The target was endolysin, with this sequence: MSRNISDNGLHFCAAFEGFRGTAYRATPNEKYLTIGYGHYGPDVTPGKTITPGQGLLLLNRDMAKAVAAVDAAAHHSLTQAQFDAVCDLVYNVGAGVISATTGTGKALRSGDIATLRAKLALFINQNGKPLLGLRRRTAGRLALFDGKPWQEAEAIGRAVK

The starting design was a 63-residue minibinder: EESDGDILMKKHIKYLKKIKKENPEYSKEELKEIINKYVYENMGKSPYSRIYNIKILRKELGL

In silico complex, binder last:
Amino acid sequence: MSRNISDNGLHFCAAFEGFRGTAYRATPNEKYLTIGYGHYGPDVTPGKTITPGQGLLLLNRDMAKAVAAVDAAAHHSLTQAQFDAVCDLVYNVGAGVISATTGTGKALRSGDIATLRAKLALFINQNGKPLLGLRRRTAGRLALFDGKPWQEAEAIGRAVK
Amino acid sequence: EESDGDILMKKHIKYLKKIKKENPEYSKEELKEIINKYVYENMGKSPYSRIYNIKILRKELGL
């Protein structure tokens, strides 16, 4: 059974990536420009503009590998909301965190929902240091995991201090 | 209470430090490009995640 991220999950991810309608350089040393909800690639030329709807199409395409990795690993008992939340995690931090050898990946494969949720809650640090942005996105992601609509999940996450 | 992301970051740092040590002829700019490619290929695709990972890895490699 092949699963995909829902519109609710896609909009949650878009909300935390943020929208820029005109091409910009996210870092000085990266090869390509960025546009939309974080789309990075050779198709982004100087001065390019897109609408939010076009940005969502690009984000959906950019998430395809993360979604496929989650689909390959996820126990069939995960709800759509739980699946969406794990897709956001993997897009955000990479598929390595759900490998067969990690605690997160094992919980995902066994359908141990309580353990999976506990592992998701840990993604608040970068290299051992707390980051407000990660604390906020993680709080929102847990609300998404619990079945909240993306607008409420975003609000819950952004309220974290 | 480490996330699996923090555990993997230690492995990424160790690997890239080994690459730098084994290739002393690489310029700073060559190492920065190696880091950018490594992050894109092996870590999160989100731009904010890429920016932070690149910054962390450059700092860890003295760049």

All structures here were computed rather than measured, so every effect on binding is a prediction.

## Mutant 1: D4->F and I56->R

The D4->F, I56->R mutant was built from the starting design and was predicted to be a far weaker binder. In binder helix 1, D4 had rested against target V97 and T102 and hydrogen-bonded to the backbone of G103 and T104, as well as the T104 side chain. I56, in helix 3, had lain against target N127.

The mutant could not be placed reliably on the target. Phenylalanine cannot replace those hydrogen bonds, but arginine may have contributed too. The starting sequence remained the working design.

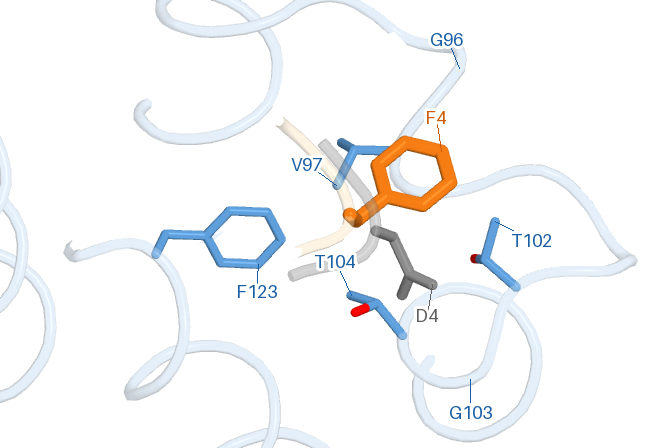
D4->F, with the old side chain in gray, the new one in orange, and target G96, V97, T102, G103, T104 and F123 in blue. These views use one predicted model apiece and draw its polar contacts as dashes; a bond that most other predictions lack is treated as absent in the text.

## Mutant 2: I13->V

I13->V was predicted to make binding neither tighter nor looser. This helix 1 isoleucine only grazed target N127, and valine, one carbon shorter, made no lasting contact. There was apparently little to lose, and the mutation was not kept.

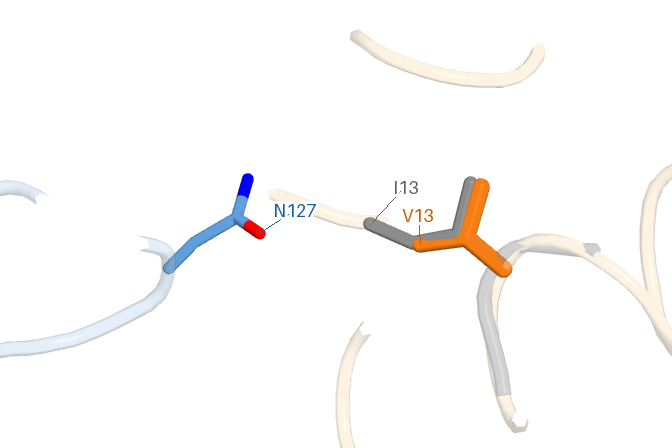
I13->V beside target N127.

## Mutant 3: K45->H

In the models, K45->H appeared neutral. K45, in the loop before binder helix 3, leaned on target Y91 and shared a main-chain hydrogen bond with it. Histidine lost the packing but kept the bond, which needs no particular side chain. Binder S49 gained a hydrogen bond to target N92, and binder R50 settled against target E30, without evident net benefit. K45 stayed.

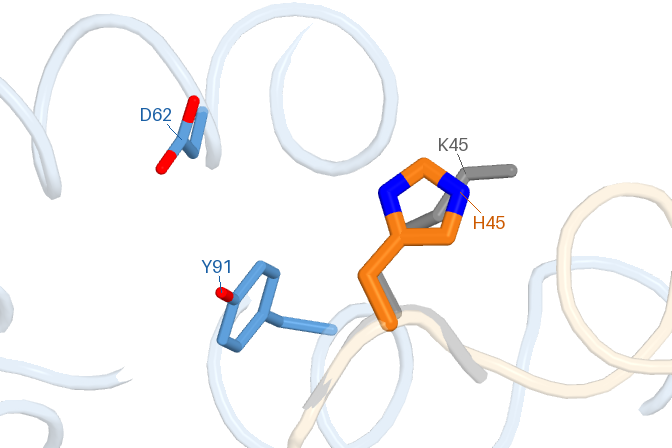
K45->H with target D62 and Y91.

## Mutant 4: L8->W and I51->A

L8->W and I51->A, placed together in the working design, seemed inconsequential for predicted binding. In helix 1, L8 had covered target G96 and V97, whereas the larger tryptophan lay across G96, S99 and T102. In helix 3, shortening I51 to alanine kept contact with target T27 but gave up A26. Either both were tolerated or a gain offset a loss. Neither was carried forward.

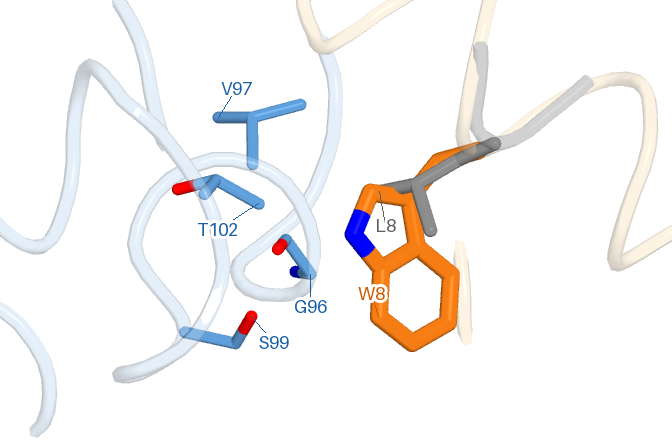
L8->W with target G96, V97, S99 and T102.

## Mutant 5: D4->N and Y48->R

Built from the working design, the D4->N, Y48->R mutant was computed to be much the weaker binder. N4 still hydrogen-bonded to target T104 and now met F123, but lost the backbone bonds to G103 and T104 and the packing against V97 and T102. In helix 3, Y48 had brushed target E17, while R48 found no stable partner. Binder S46 also lost its hydrogen bond to target E17.

Asparagine is nearly the size of aspartate, so the target backbone probably preferred a charged carboxylate, with both oxygens accepting hydrogen bonds. The two mutations were not separated, however, and both were dropped.

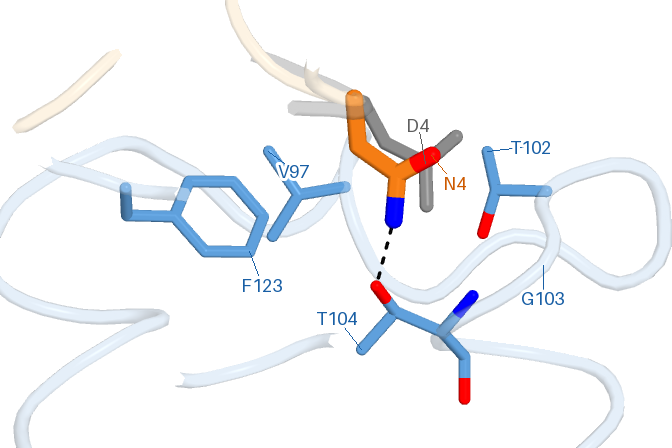
D4->N with target V97, T102, G103, T104 and F123.

## Mutant 6: S3->W

S3->W was predicted to make a far looser binder. S3, in the N-terminal loop, sat against target L122 and F123. Tryptophan kept both contacts and reached target L89, but binder D4 lost its packing against target V97. The bulky ring may have unsettled its neighbor, at a cost the added hydrophobic contact could not repay. S3 was retained.

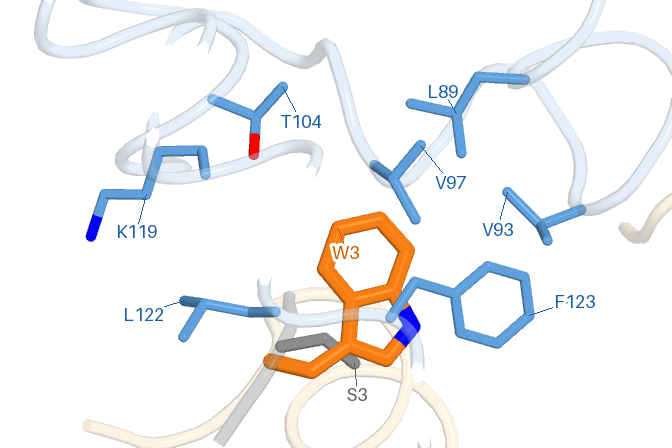
S3->W among target L89, V97, L122, F123 and nearby residues.

## Mutant 7: K59->E

K59->E appeared neutral for modeled binding. Neither side chain at this helix 3 position held a contact with the target, which probably explains why reversing the charge mattered so little. The working design was unchanged.

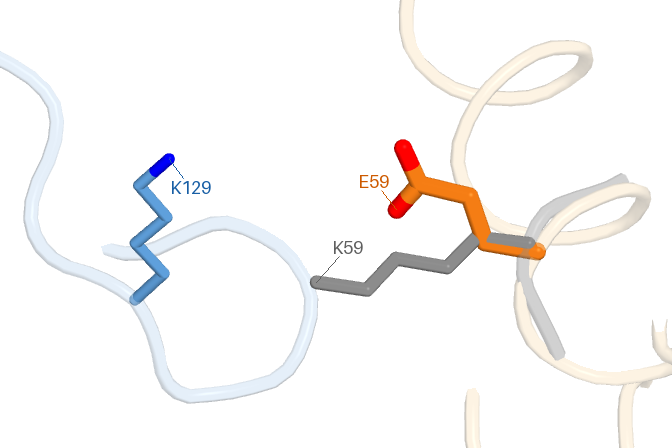
K59->E with target K129.

## Mutant 8: E33->M and K45->R

E33->M and K45->R together seemed to leave predicted binding where it was. E33, in helix 2, had only skimmed target N29, and methionine made no consistent contact. R45 preserved the packing and main-chain bond with target Y91, though its positive charge came near target K65. As with histidine, the surviving backbone bond may have been what counted. Neither mutation was adopted.

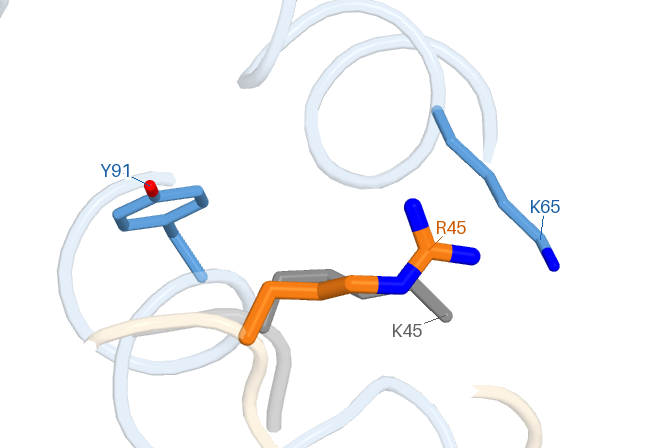
K45->R with target K65 and Y91.

## Mutant 9: G44->K

The G44->K mutant, made from the working design, was predicted to be the weaker binder. This loop glycine lightly touched the target stretch from Y91 to G94. Lysine pressed against target Y91 and N92 and formed a salt bridge with E17, but also approached the like charge of R137.

Meanwhile, binder K45 lost both its bond and its packing with target Y91, and binder D6 lost its bond to the target N127 backbone. Repulsion and a disturbed loop plausibly outweighed the salt bridge. Glycine stayed.

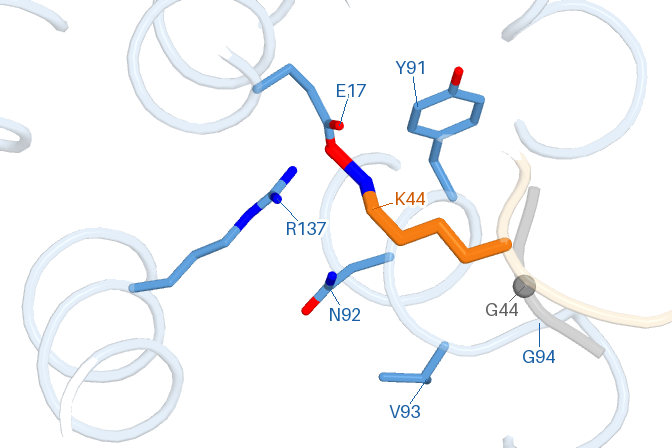
G44->K with target E17, Y91, N92, V93, G94 and R137.

## Mutant 10: L16->F and Y48->F

L16->F with Y48->F was predicted to make a tighter binder. Position 16, in binder helix 1, had no persistent target contact before or after. Removing the hydroxyl at position 48 exchanged a glancing contact with target E17 for equally light ones with L131 and L134.

Phenylalanine may have suited those leucines, and binder F16 may have helped the binder's own packing, but such faint contacts did not explain the gain or show which mutation supplied it. Both entered the working design.

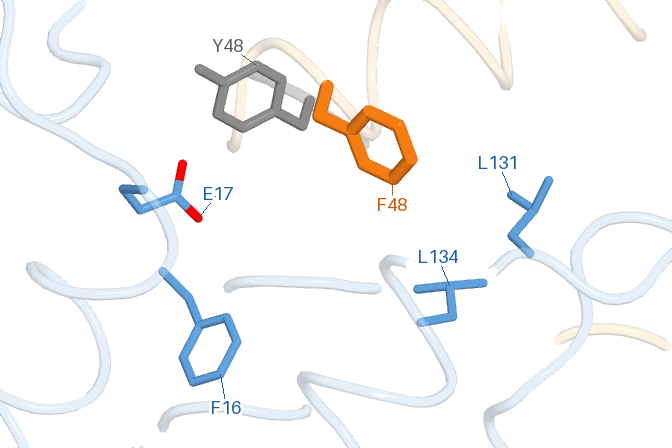
Y48->F with target F16, E17, L131 and L134.

## Mutant 11: I56->N

In the models, I56->N appeared to compromise binding. The helix 3 isoleucine had rested on target Q126 and N127, and asparagine traded that packing for a hydrogen bond to N127. Binder D6 lost its bond to the same residue's backbone, and binder M9 no longer packed there. A nonpolar side chain seemed to support this whole cluster, even against polar partners. I56 was kept.

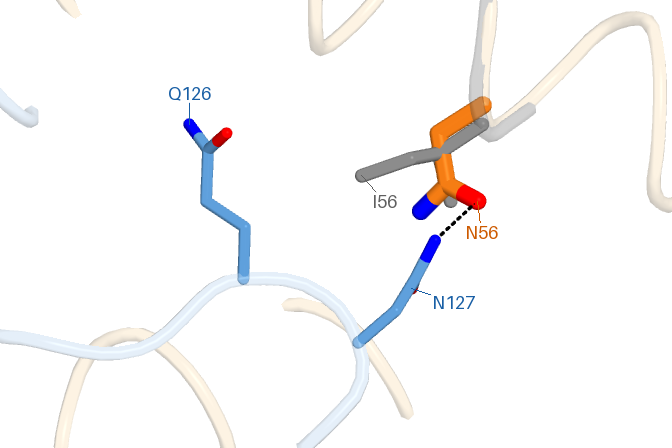
I56->N with target Q126 and N127.

## Mutant 12: R50->H

R50->H, placed in the working design, seemed unfavorable to predicted binding. From helix 3, arginine formed a salt bridge with target E30 and lay against target Y40. Histidine held neither contact, probably because it is shorter and mostly uncharged. Binder N36 and R58 also let go of target N29. The mutation was discarded.

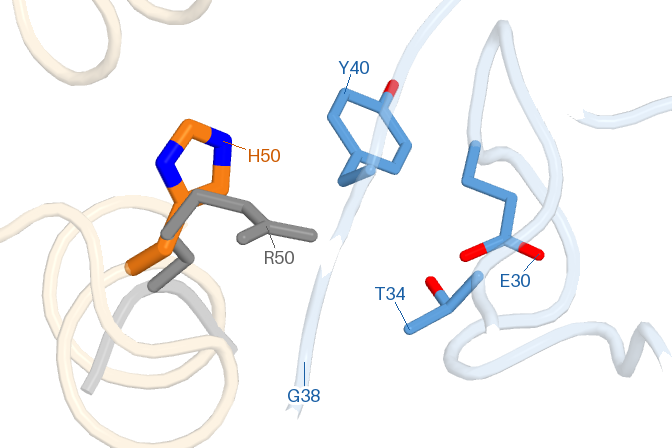
R50->H with target E30, T34, G38 and Y40.

## Mutant 13: E60->G

The E60->G mutant was computed to bind more weakly than the working design. E60, late in helix 3, had hydrogen-bonded to target N127 in the starting design but by now only brushed it. Glycine made no stable contact, and binder R58 came away from target N29. Since glycine favors helices poorly, fraying seemed a likelier cause than the lost touch. E60 remained.

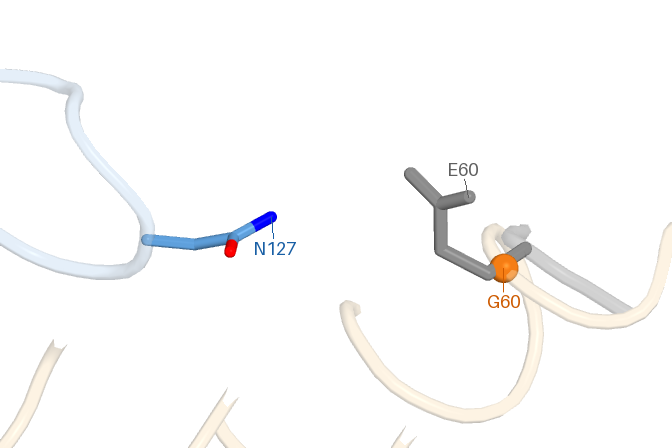
E60->G beside target N127.

## Mutant 14: N53->E

N53->E was predicted to loosen binding. N53, in helix 3, hydrogen-bonded to target Q126, while glutamate only grazed target V93 and Q126. Longer, charged and unable to donate a hydrogen bond, it probably matched this spot poorly. Binder I51 also lost target A26, and new hydrogen bonds from binder S46 and R50 did not make up the difference. N53 stayed.

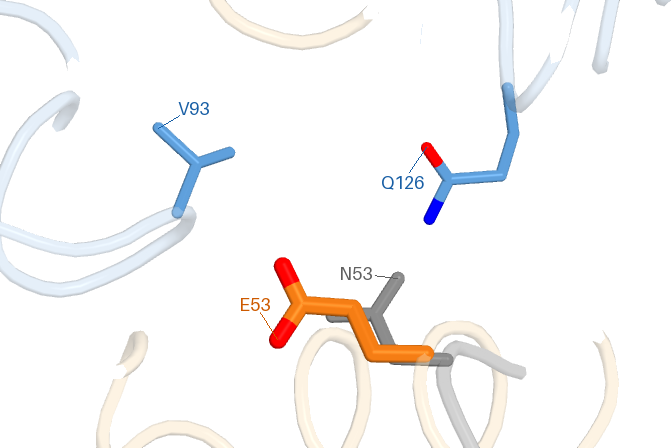
N53->E with target V93 and Q126.

## Mutant 15: P47->K

In the models, P47->K appeared to boost binding. Proline, at the start of helix 3, had simply sat against target G38. Lysine kept that contact, lay along target E17, made hydrogen bonds with it involving each residue's backbone, and bonded to target Y24. Next door, binder S46 gained bonds to the backbone of target Y91 and N92, although binder S49 lost its bond to N92 and binder I51 left target A26.

Lysine offers both a long, polar-tipped side chain and the backbone NH that proline lacks, and either could have helped. K47 joined the working design.

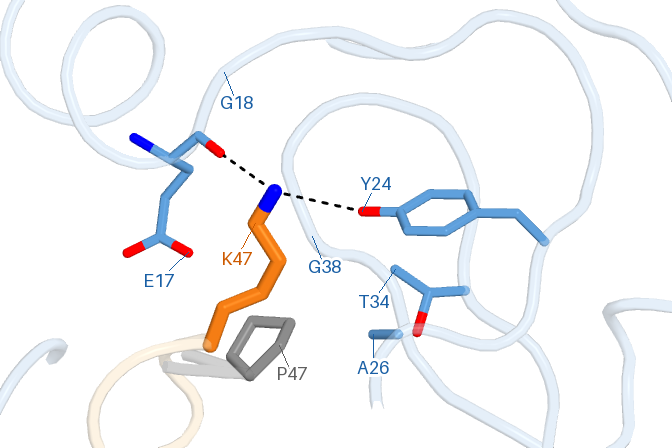
P47->K with target E17, G18, Y24, A26, T34 and G38.

## Mutant 16: D6->W and I51->A

D6->W and I51->A together seemed strongly unfavorable to predicted binding. D6, in helix 1, had nestled against target N125 and N127 and hydrogen-bonded to the backbone of N127 and G128. Tryptophan retained only packing against N127. A51 scarcely reached target T27 and E30, whereas isoleucine had rested on T27. Binder M9 also lost its packing against target N127, as did binder K47 against target E17 and G38.

I51->A had been tolerated alongside L8->W, which pointed toward D6->W as the main cause without isolating it. Neither mutation was kept.

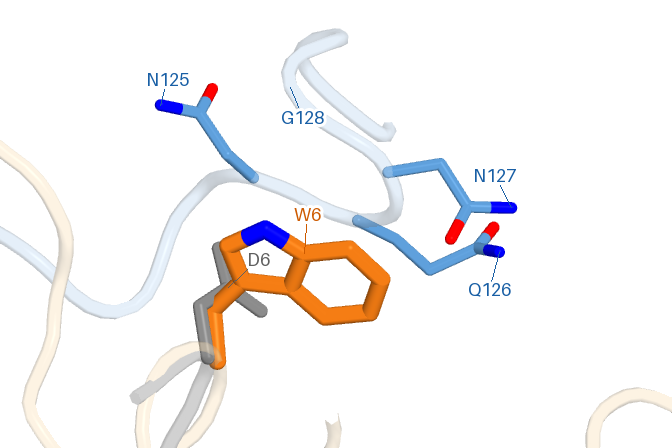
D6->W with target N125, Q126, N127 and G128.

## The final design

The best design carried L16->F, P47->K and Y48->F. It had a confidently modeled interface and was predicted to bind far better than the starting design.

Its sequence was: EESDGDILMKKHIKYFKKIKKENPEYSKEELKEIINKYVYENMGKSKFSRIYNIKILRKELGL

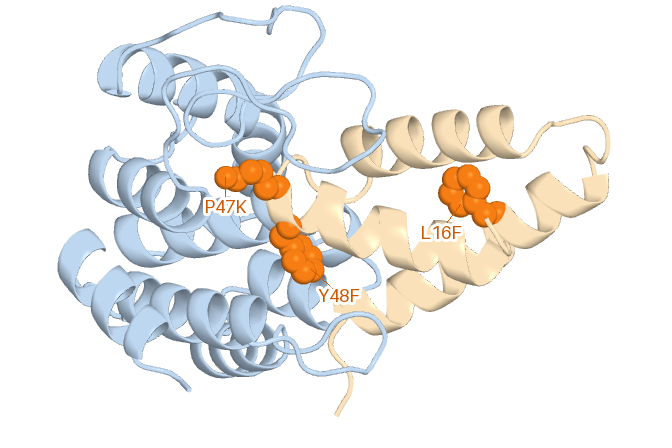
The final complex, with the target in pale blue, the binder in pale orange, and side chains that differ from the start as orange spheres.

At the binder's N-terminal end, the predictions favored a small residue at position 3 against target L122 and F123. They also favored aspartates at 4 and 6, bonding to the target backbone at G103 and T104 and at N127 and G128, respectively, though each aspartate was changed only in double mutants. In the loop before helix 3, glycine was preferred to lysine at 44, while 45 accepted lysine, histidine or arginine with its backbone bond to target Y91 intact.

Along helix 3, the models favored lysine at 47 for target E17 and Y24, arginine at 50 for target E30 and Y40, a neutral amide at 53 for target Q126, and a nonpolar side chain at 56 against target Q126 and N127. Binder F48, introduced together with F16, ended up packed among target N92, Q126, L131 and L134. The predictions argued against bulky aromatics at binder positions 3, 4 and 6, glycine late in helix 3, and new contacts bought by disturbing D4 or the loop's hold on target Y91.